# Designing a minibinder against a DUF2958 domain-containing protein

This site on a DUF2958 domain-containing protein from the Rhizobium/Agrobacterium group mixes arginines, acidic groups and nonpolar side chains. A binder has to cover the greasy parts without stripping water from polar groups that then find no partner.

Target sequence: MDKRKRAQRIQLISPESDVPCLQNGRKARLRTEDKQMLLTRELANQLRRNSDNSETAQHDHKPVVKFFTPDANATWLFSELASDGDTLFGLCDLGHGYPELGYASLAEISTLRGRLGLLVERDHHFTADKPLSAYADAARSRSRIVA

Starting 85-residue minibinder: NEVEVEVEKIRILDEELRGNKLEVEVSSPDGLPSEINRIIFDKEDPARTRRFIEILEKIRERARRQGKDTSLVDEAYNALKRLLQ

Modelled complex:
């Protein structure tokens, strides 16, 4: 209860984000038709189960997925997905030295582009070794997510 | 449809040298503002490093075809490869 009481919706498109609106005037495209795939069905189901469990007992899940910007400094670790299929909860580091727990839109994240115009990617090598709160504590100490 | 990107600066961060962090500054020949051009790579979190090495390979190959100097791109590539080791 207390952890969620302090959680806020993380603003992803703002002057303070690592992915500013100025990306509209600059595009870098890898020559690829590959679709961005941030969540598989199985990952989304795990995130949903974690969200359902948080309503009854356990609130400190291991992160399920890591997203990152290949051409900027943003990283996310998410442990829960709301029933709307879009609202993620986790640790958000937008590259400004202030990693924080919060909520973010999957749809919004899927549209972000870094300085070279690259989309956000899922780190396929990520496997959590500790609860989300431990990642948050470590990130606060280092002013960034290291996963 | 591709954008040409040049490496402008590479810097090893002193306080993280033994902790192994690297900063690379990139720019476009089109002269976009560079305040957010600096990308930080951390040995303990290699995902961005792996992907940026692939990006640098493409930049280097394009520069070679255009007869441009690749020395900073090569330096950045080699530094990221070392960081990944």
């Amino acid at each position: 209860m207390d952890k969620r009481k302090r959680a806020q919706r993380i603003q992803l498109i703002s002057p303070e984000s690592d992915v500013p609106c100025l990306q509209n005037g600059r595009k870098a495209r890898l020559r690829t038709e590959d679709k961005q795939m941030l969540l598989t069905r199985e990952l989304a189901n795990q995130l949903r189960r974690n969200s359902d469990n948080s309503e009854t007992a356990q609130h400190d899940h291991k992160p399920v997925v890591k997203f990152f910007t290949p051409d900027a400094n943003a990283t996310w670790l998410f442990s829960e997905l709301a029933s709307d299929g879009d609202t993620l909860f986790g640790l958000c580091d937008l590259g400004h030295g202030y990693p924080e727990l919060g909520y973010a839109s999957l749809a919004e994240i899927s549209t972000l582009r870094g300085r070279l115009g690259l989309l956000v990617e899922r780190d396929h090598h990520f496997t959590a070794d500790k609860p989300l709160s431990a990642y948050a504590d470590a990130a606060r100490s280092r002013s960034r997510i290291v996963a | 449809n591709e954008v040409e990107v040049e490496v402008e600066k590479i810097r090893i961060l002193d306080e993280e040298l033994r902790g192994n962090k690297l900063e690379v500054e990139v720019s476009s020949p089109d002269g976009l503002p560079s305040e957010i051009n600096r990308i930080i790579f951390d040995k303990e979190d290699p995902a961005r490093t792996r992907r940026f090495i692939e990006i640098l390979e493409k930049i280097r190959e394009r520069a070679r075809r255009q007869g441009k100097d690749t020395s900073l791109v090569d330096e950045a590539y080699n530094a990221l490869k070392r960081l990944l080791q």

All structures here are modeled, and all effects on binding are estimates that no experiment has tested. Every change is to the binder, and each variant is made from and compared with the best design so far.

1. Are N1D and E2R a predicted help, a hindrance, or neither? Neither, really. At the start of the binder's first strand, neither N1 nor D1 has a steady partner. R2, like E2, only grazes target R29 and R31, which may be why reversing its charge matters little.

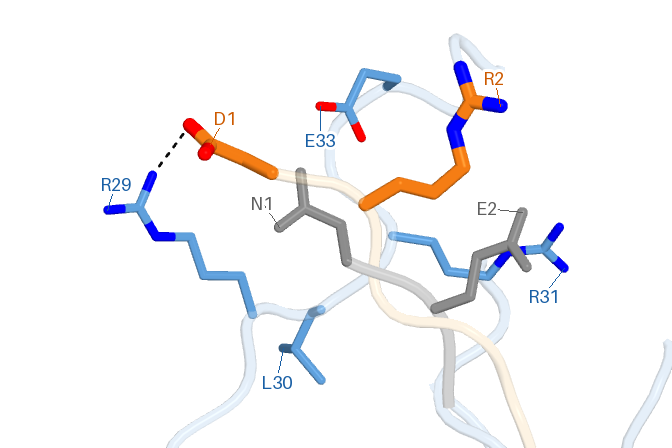
N1D and E2R near target R29, R31 and E33, with the old binder overlaid on the new pose (old side chains gray, new orange, target blue). The close-ups each come from a single predicted structure, whose polar contacts are dashed; the discussion ignores those that don't recur across predictions.

2. Does the E2D, R48K variant show enhanced predicted affinity? No, comparable. From the binder's first helix, R48 hydrogen-bonds to target T75 and the backbone of T69, A72 and A74. In a shifted pose, lysine still lies against target F68 and P70 and bonds to A72 and N73, so another slender cation apparently serves. Binder position 2 stays peripheral.

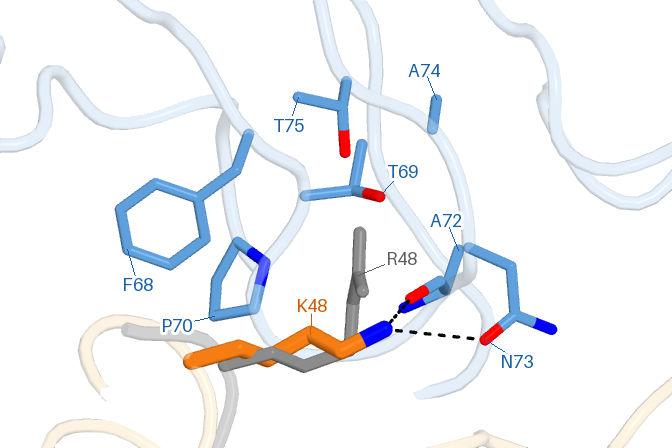
R48K beside target F68, P70, A72 and N73.

3. Which label fits N37D with D45S: beneficial, detrimental, or neutral? Neutral, by prediction. Both sit in binder loops. D37 loses the hydrogen bond to target R115. S45 keeps a bond to the target's A147 backbone and gives up the K66 salt bridge, a loss perhaps offset by relieving repulsion from target D123.

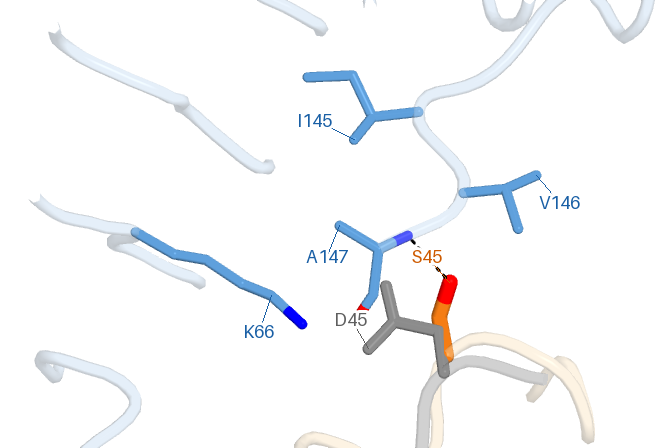
D45S near target K66, V146 and A147.

4. What consequence do D45L and R48Y have for binding? Predicted binding becomes far weaker. No reliable pose emerges, so the new contacts are unknown. Leucine cannot form a salt bridge with target K66, and tyrosine cannot reproduce arginine's spread of hydrogen bonds; either change could be responsible.

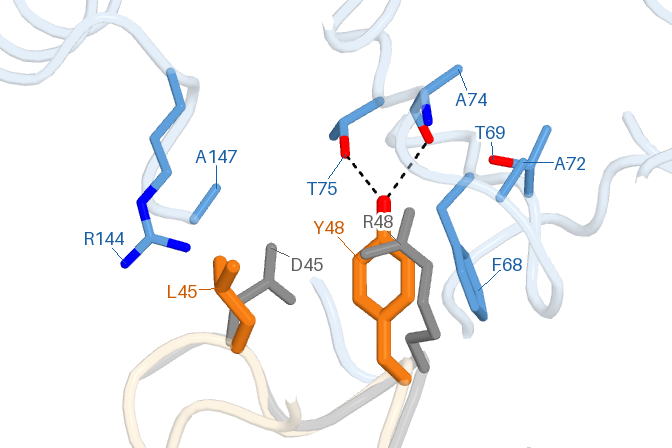
D45L and R48Y with target F68, T75, R144 and A147.

5. What is the verdict on N1V with I39Y? Neither help nor hindrance is predicted. Binder position 1 remains free. On the third strand, tyrosine retains isoleucine's contact with target D71 and reaches A72 as the pose shifts, suggesting room for a ring but little reward.

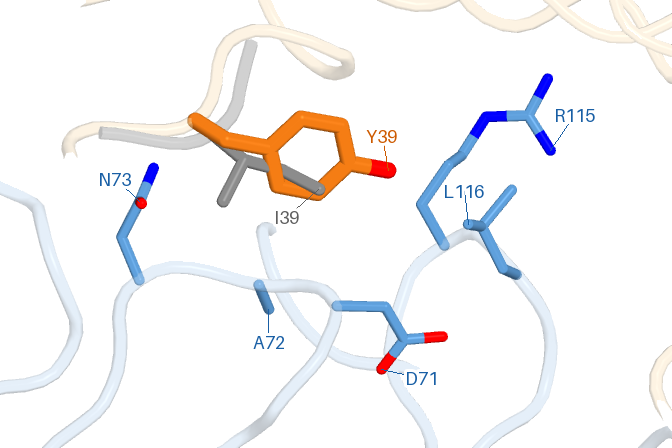
I39Y beside target D71, A72 and N73.

6. Do V5E and D45H enhance modeled affinity? No, it is comparable. The first strand loses its nonpolar contact with target L116, and H45 trades the K66 salt bridge for a bond to the target's I145 backbone. The pose moves and binder E44 pairs with target R144, possibly compensating.

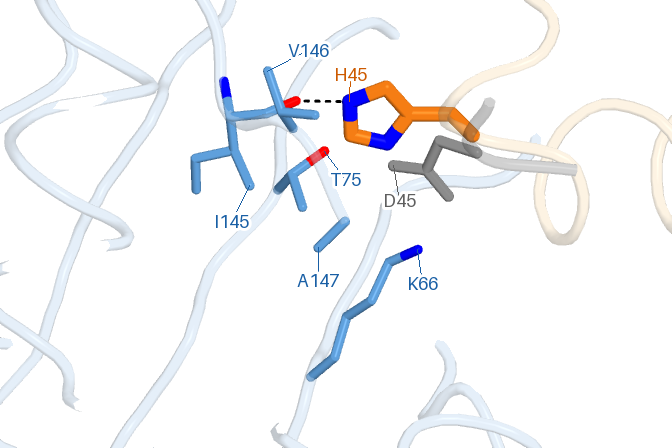
D45H near target K66, I145 and A147.

7. Is R38E with R48W beneficial, detrimental, or neutral? Strongly detrimental, in the model. Tryptophan contacts target P70 but loses arginine's bonds to T69, A72, A74 and T75. The binder shifts, and its backbone at positions 38 and 40 releases target N73. The bulky ring plausibly fits poorly, though R38E may contribute.

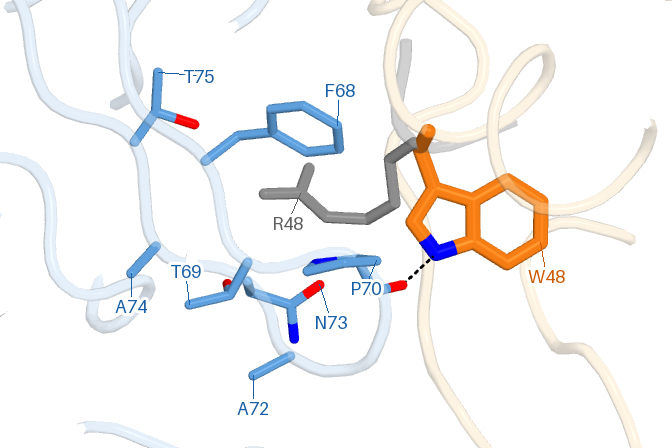
R48W with target F68, P70, N73 and T75.

8. What do L32S and K58V do to binding? Predicted binding becomes stronger, and both changes are carried forward. K58, in the first helix, only brushes target L30, whereas valine rests on A28 and L30. The pose shifts, and binder N1, V3 and V5 pair backbone to backbone with target T32, L30 and A28. A compact nonpolar side chain may let the strands meet, although loop residue S32, without steady contacts itself, could help indirectly.

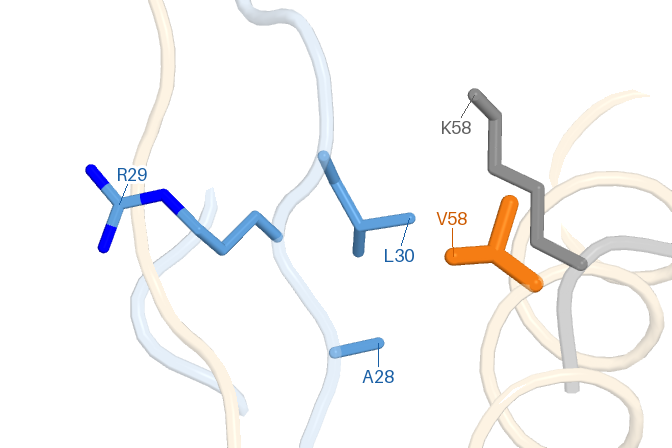
K58V beside target A28, R29 and L30.

9. Are N1D and L72Q expected to help or hinder? Neither. D1 loses a hydrogen bond to target D34 but keeps the backbone pairing with T32, which needs no particular side chain. Binder loop position 72 has no lasting contact before or after.

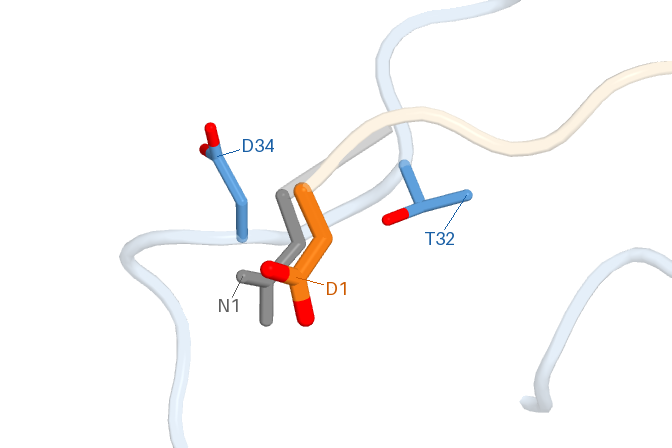
N1D near target T32 and D34.

10. Does the D42E, V58I variant have higher computed affinity? No, about the same. Each side chain grows by a carbon and keeps its role: E42 on the third strand still pairs with target R144, and I58 still covers target A28 and L30.

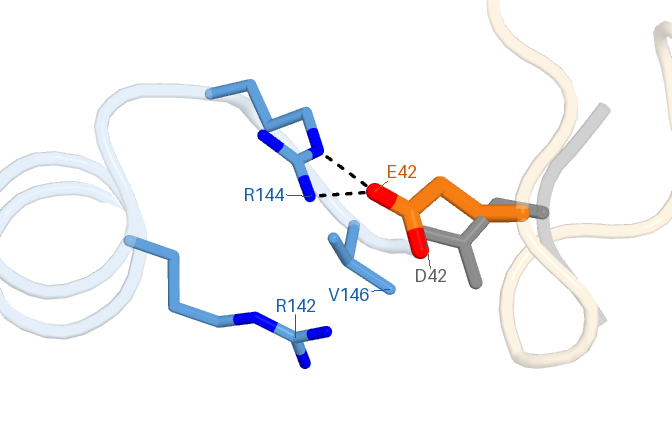
D42E with target R142, R144 and V146.

11. How should R48Y with R51Q be classed? As severely detrimental to predicted binding. Both first-helix arginines normally lie against target F68 and P70, and R51 forms a salt bridge with target E121. The variant cannot be placed reliably. Losing those interactions is a likely cause, but neither change is tested alone.

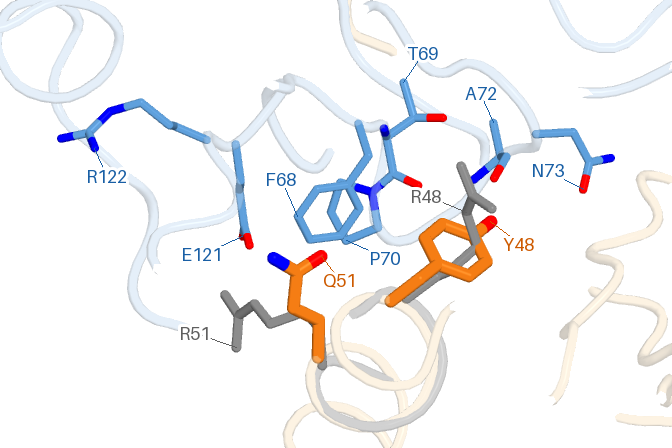
R48Y and R51Q overlaid on the earlier design's pose, near target F68, P70 and E121.

12. What follows from E2D and D45F? Modeled binding becomes much weaker. E2 now forms a salt bridge with target R29, which the shorter aspartate scarcely reaches. F45 replaces the salt bridge to target K66 with packing against K66, F68 and T75, and binder V7 loses its backbone pairing with target R26. The new packing apparently cannot repay these losses.

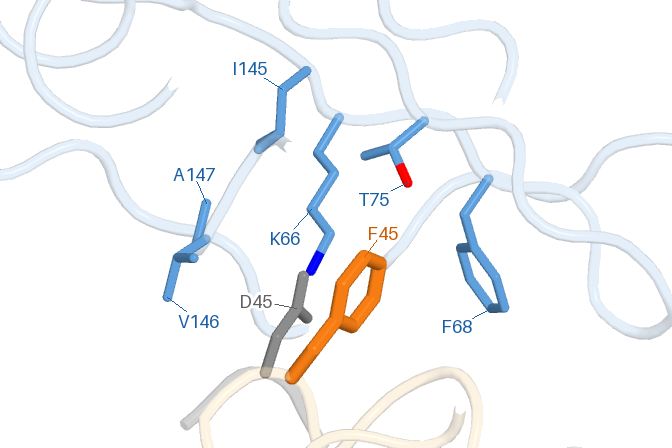
D45F beside target K66, F68 and T75.

13. Are V7I and D42S a help, a hindrance, or neither? A predicted help, and both are carried forward. Like valine, I7 on the first strand pairs with the target's R26 backbone and touches L116, while S42 surrenders the salt bridge to target R144. These contacts do not explain the gain. It may arise elsewhere, as binder E4 pairs with target R29 and binder L72 settles against target R26.

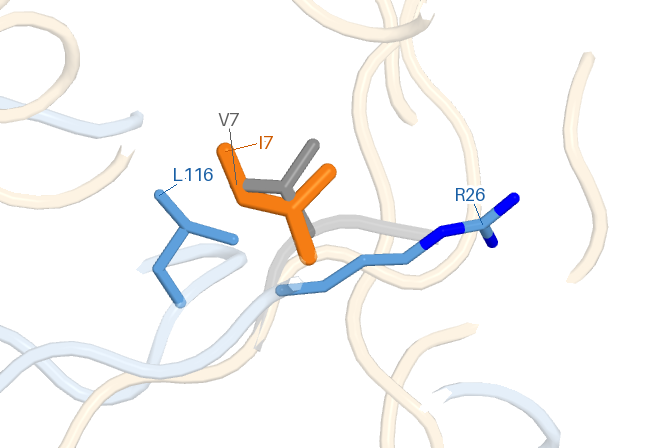
V7I with target R26 and L116.

14. Is predicted affinity enhanced by N1D with G19R? No, diminished. This time D1 loses the backbone pairing with target T32, and binder V5 and L72 lose packing against target A28 and R26. Binder loop position 19 has no steady contact either way. N1D is tolerated in earlier variants, so G19R or the altered background may be responsible.

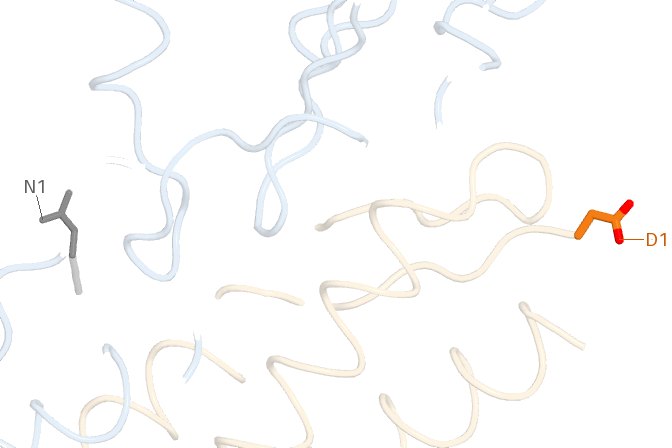
N1D, with the old binder overlaid on the new pose.

15. Is I12P with L72Q beneficial, detrimental, or neutral? Detrimental, by prediction. Q72 gives up leucine's recently acquired contact with target R26, and binder I7 leaves target R26 and L116 as the pose shifts. Position 12 has no steady partner, but proline lacks a backbone NH and may distort the binder's first strand.

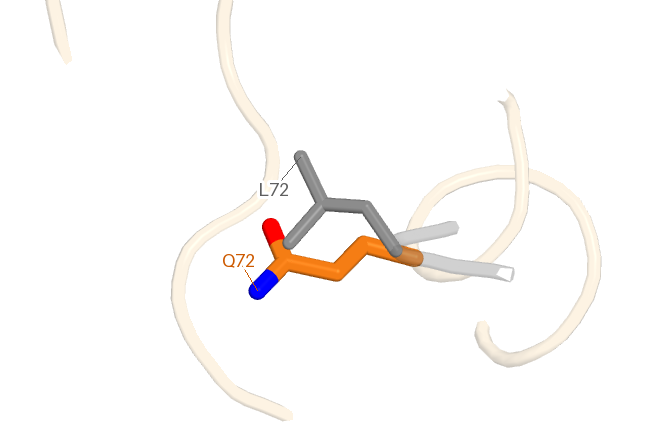
L72Q, with the old binder overlaid on the new pose.

16. How do V3I and E75R affect binding? It is predicted to become far weaker. I3 keeps valine's contacts with target L30 and T32, and position 75 in the binder's second helix stays unengaged. The pose shifts, parting binder E4 from target R29 and loosening V5's packing on target A28, but the contacts hardly explain so large a drop.

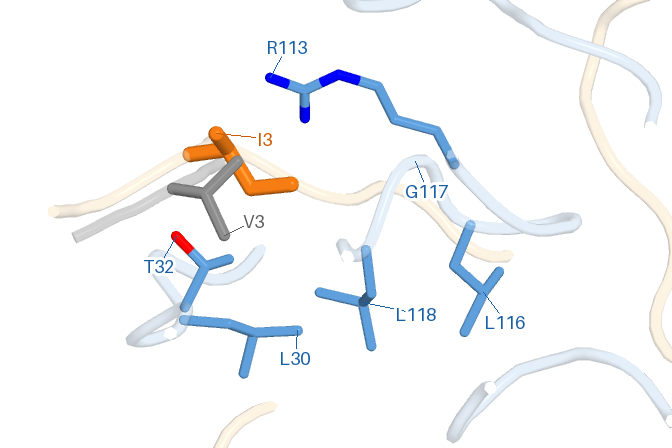
V3I near target L30, T32 and L118.

17. Do G19R and R62E help or hinder? They hinder modeled binding. R62 in the first helix lies against target K27, which glutamate only skims despite its complementary charge. The pose shifts, and binder E4, V5 and L72 lose contacts. R19 again has no steady partner, yet both variants carrying it fare worse, so R62E cannot take sole blame.

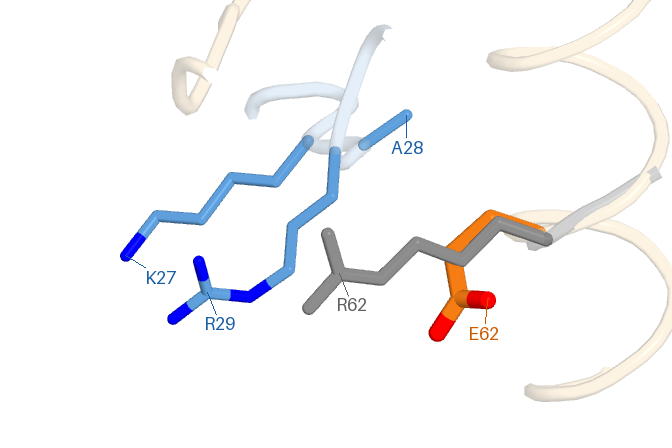
R62E beside target K27, A28 and R29.

The best design overall carries V7I, L32S, D42S and K58V. Its interface is confidently modeled, and it is predicted to bind far better than the start.

Final sequence: NEVEVEIEKIRILDEELRGNKLEVEVSSPDGSPSEINRIIFSKEDPARTRRFIEILEVIRERARRQGKDTSLVDEAYNALKRLLQ

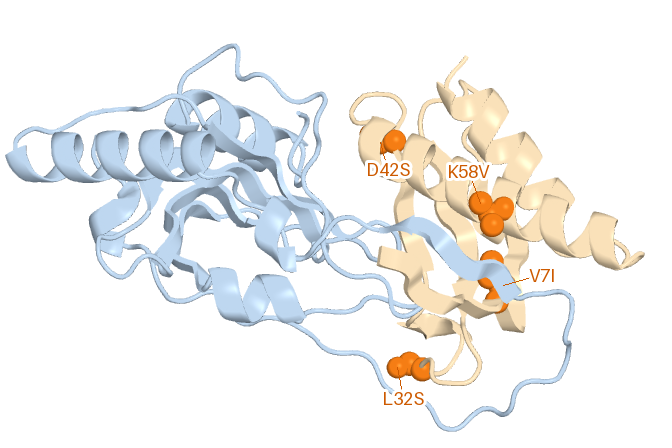
The final complex, with the target pale blue, the binder pale orange and the changed side chains as orange spheres.

The predictions favor a binder whose first strand pairs, through positions 1, 3, 5 and 7, with the target backbone from T32 to R26. Nonpolar binder residues V5, I7, F52, I55 and V58 cover the patch formed by target A28, L30, L116 and L118, with isoleucine also acceptable at 58. Binder E4, R62 and L72 support this edge against target R29, K27 and R26.

Around target F68 and P70, the predictions favor a slender, positive hydrogen-bond donor at binder position 48, either arginine or lysine, with R51 alongside to pair with target E121. Binder position 45 accepts polar aspartate, serine or histidine, and position 42 needs no salt bridge.

They disfavor aromatic rings at binder position 48, large nonpolar residues at 45 and proline in the first strand, and give reason for caution with G19R and with V3I plus E75R. Because the changes come in pairs, each preference for a single position remains an inference.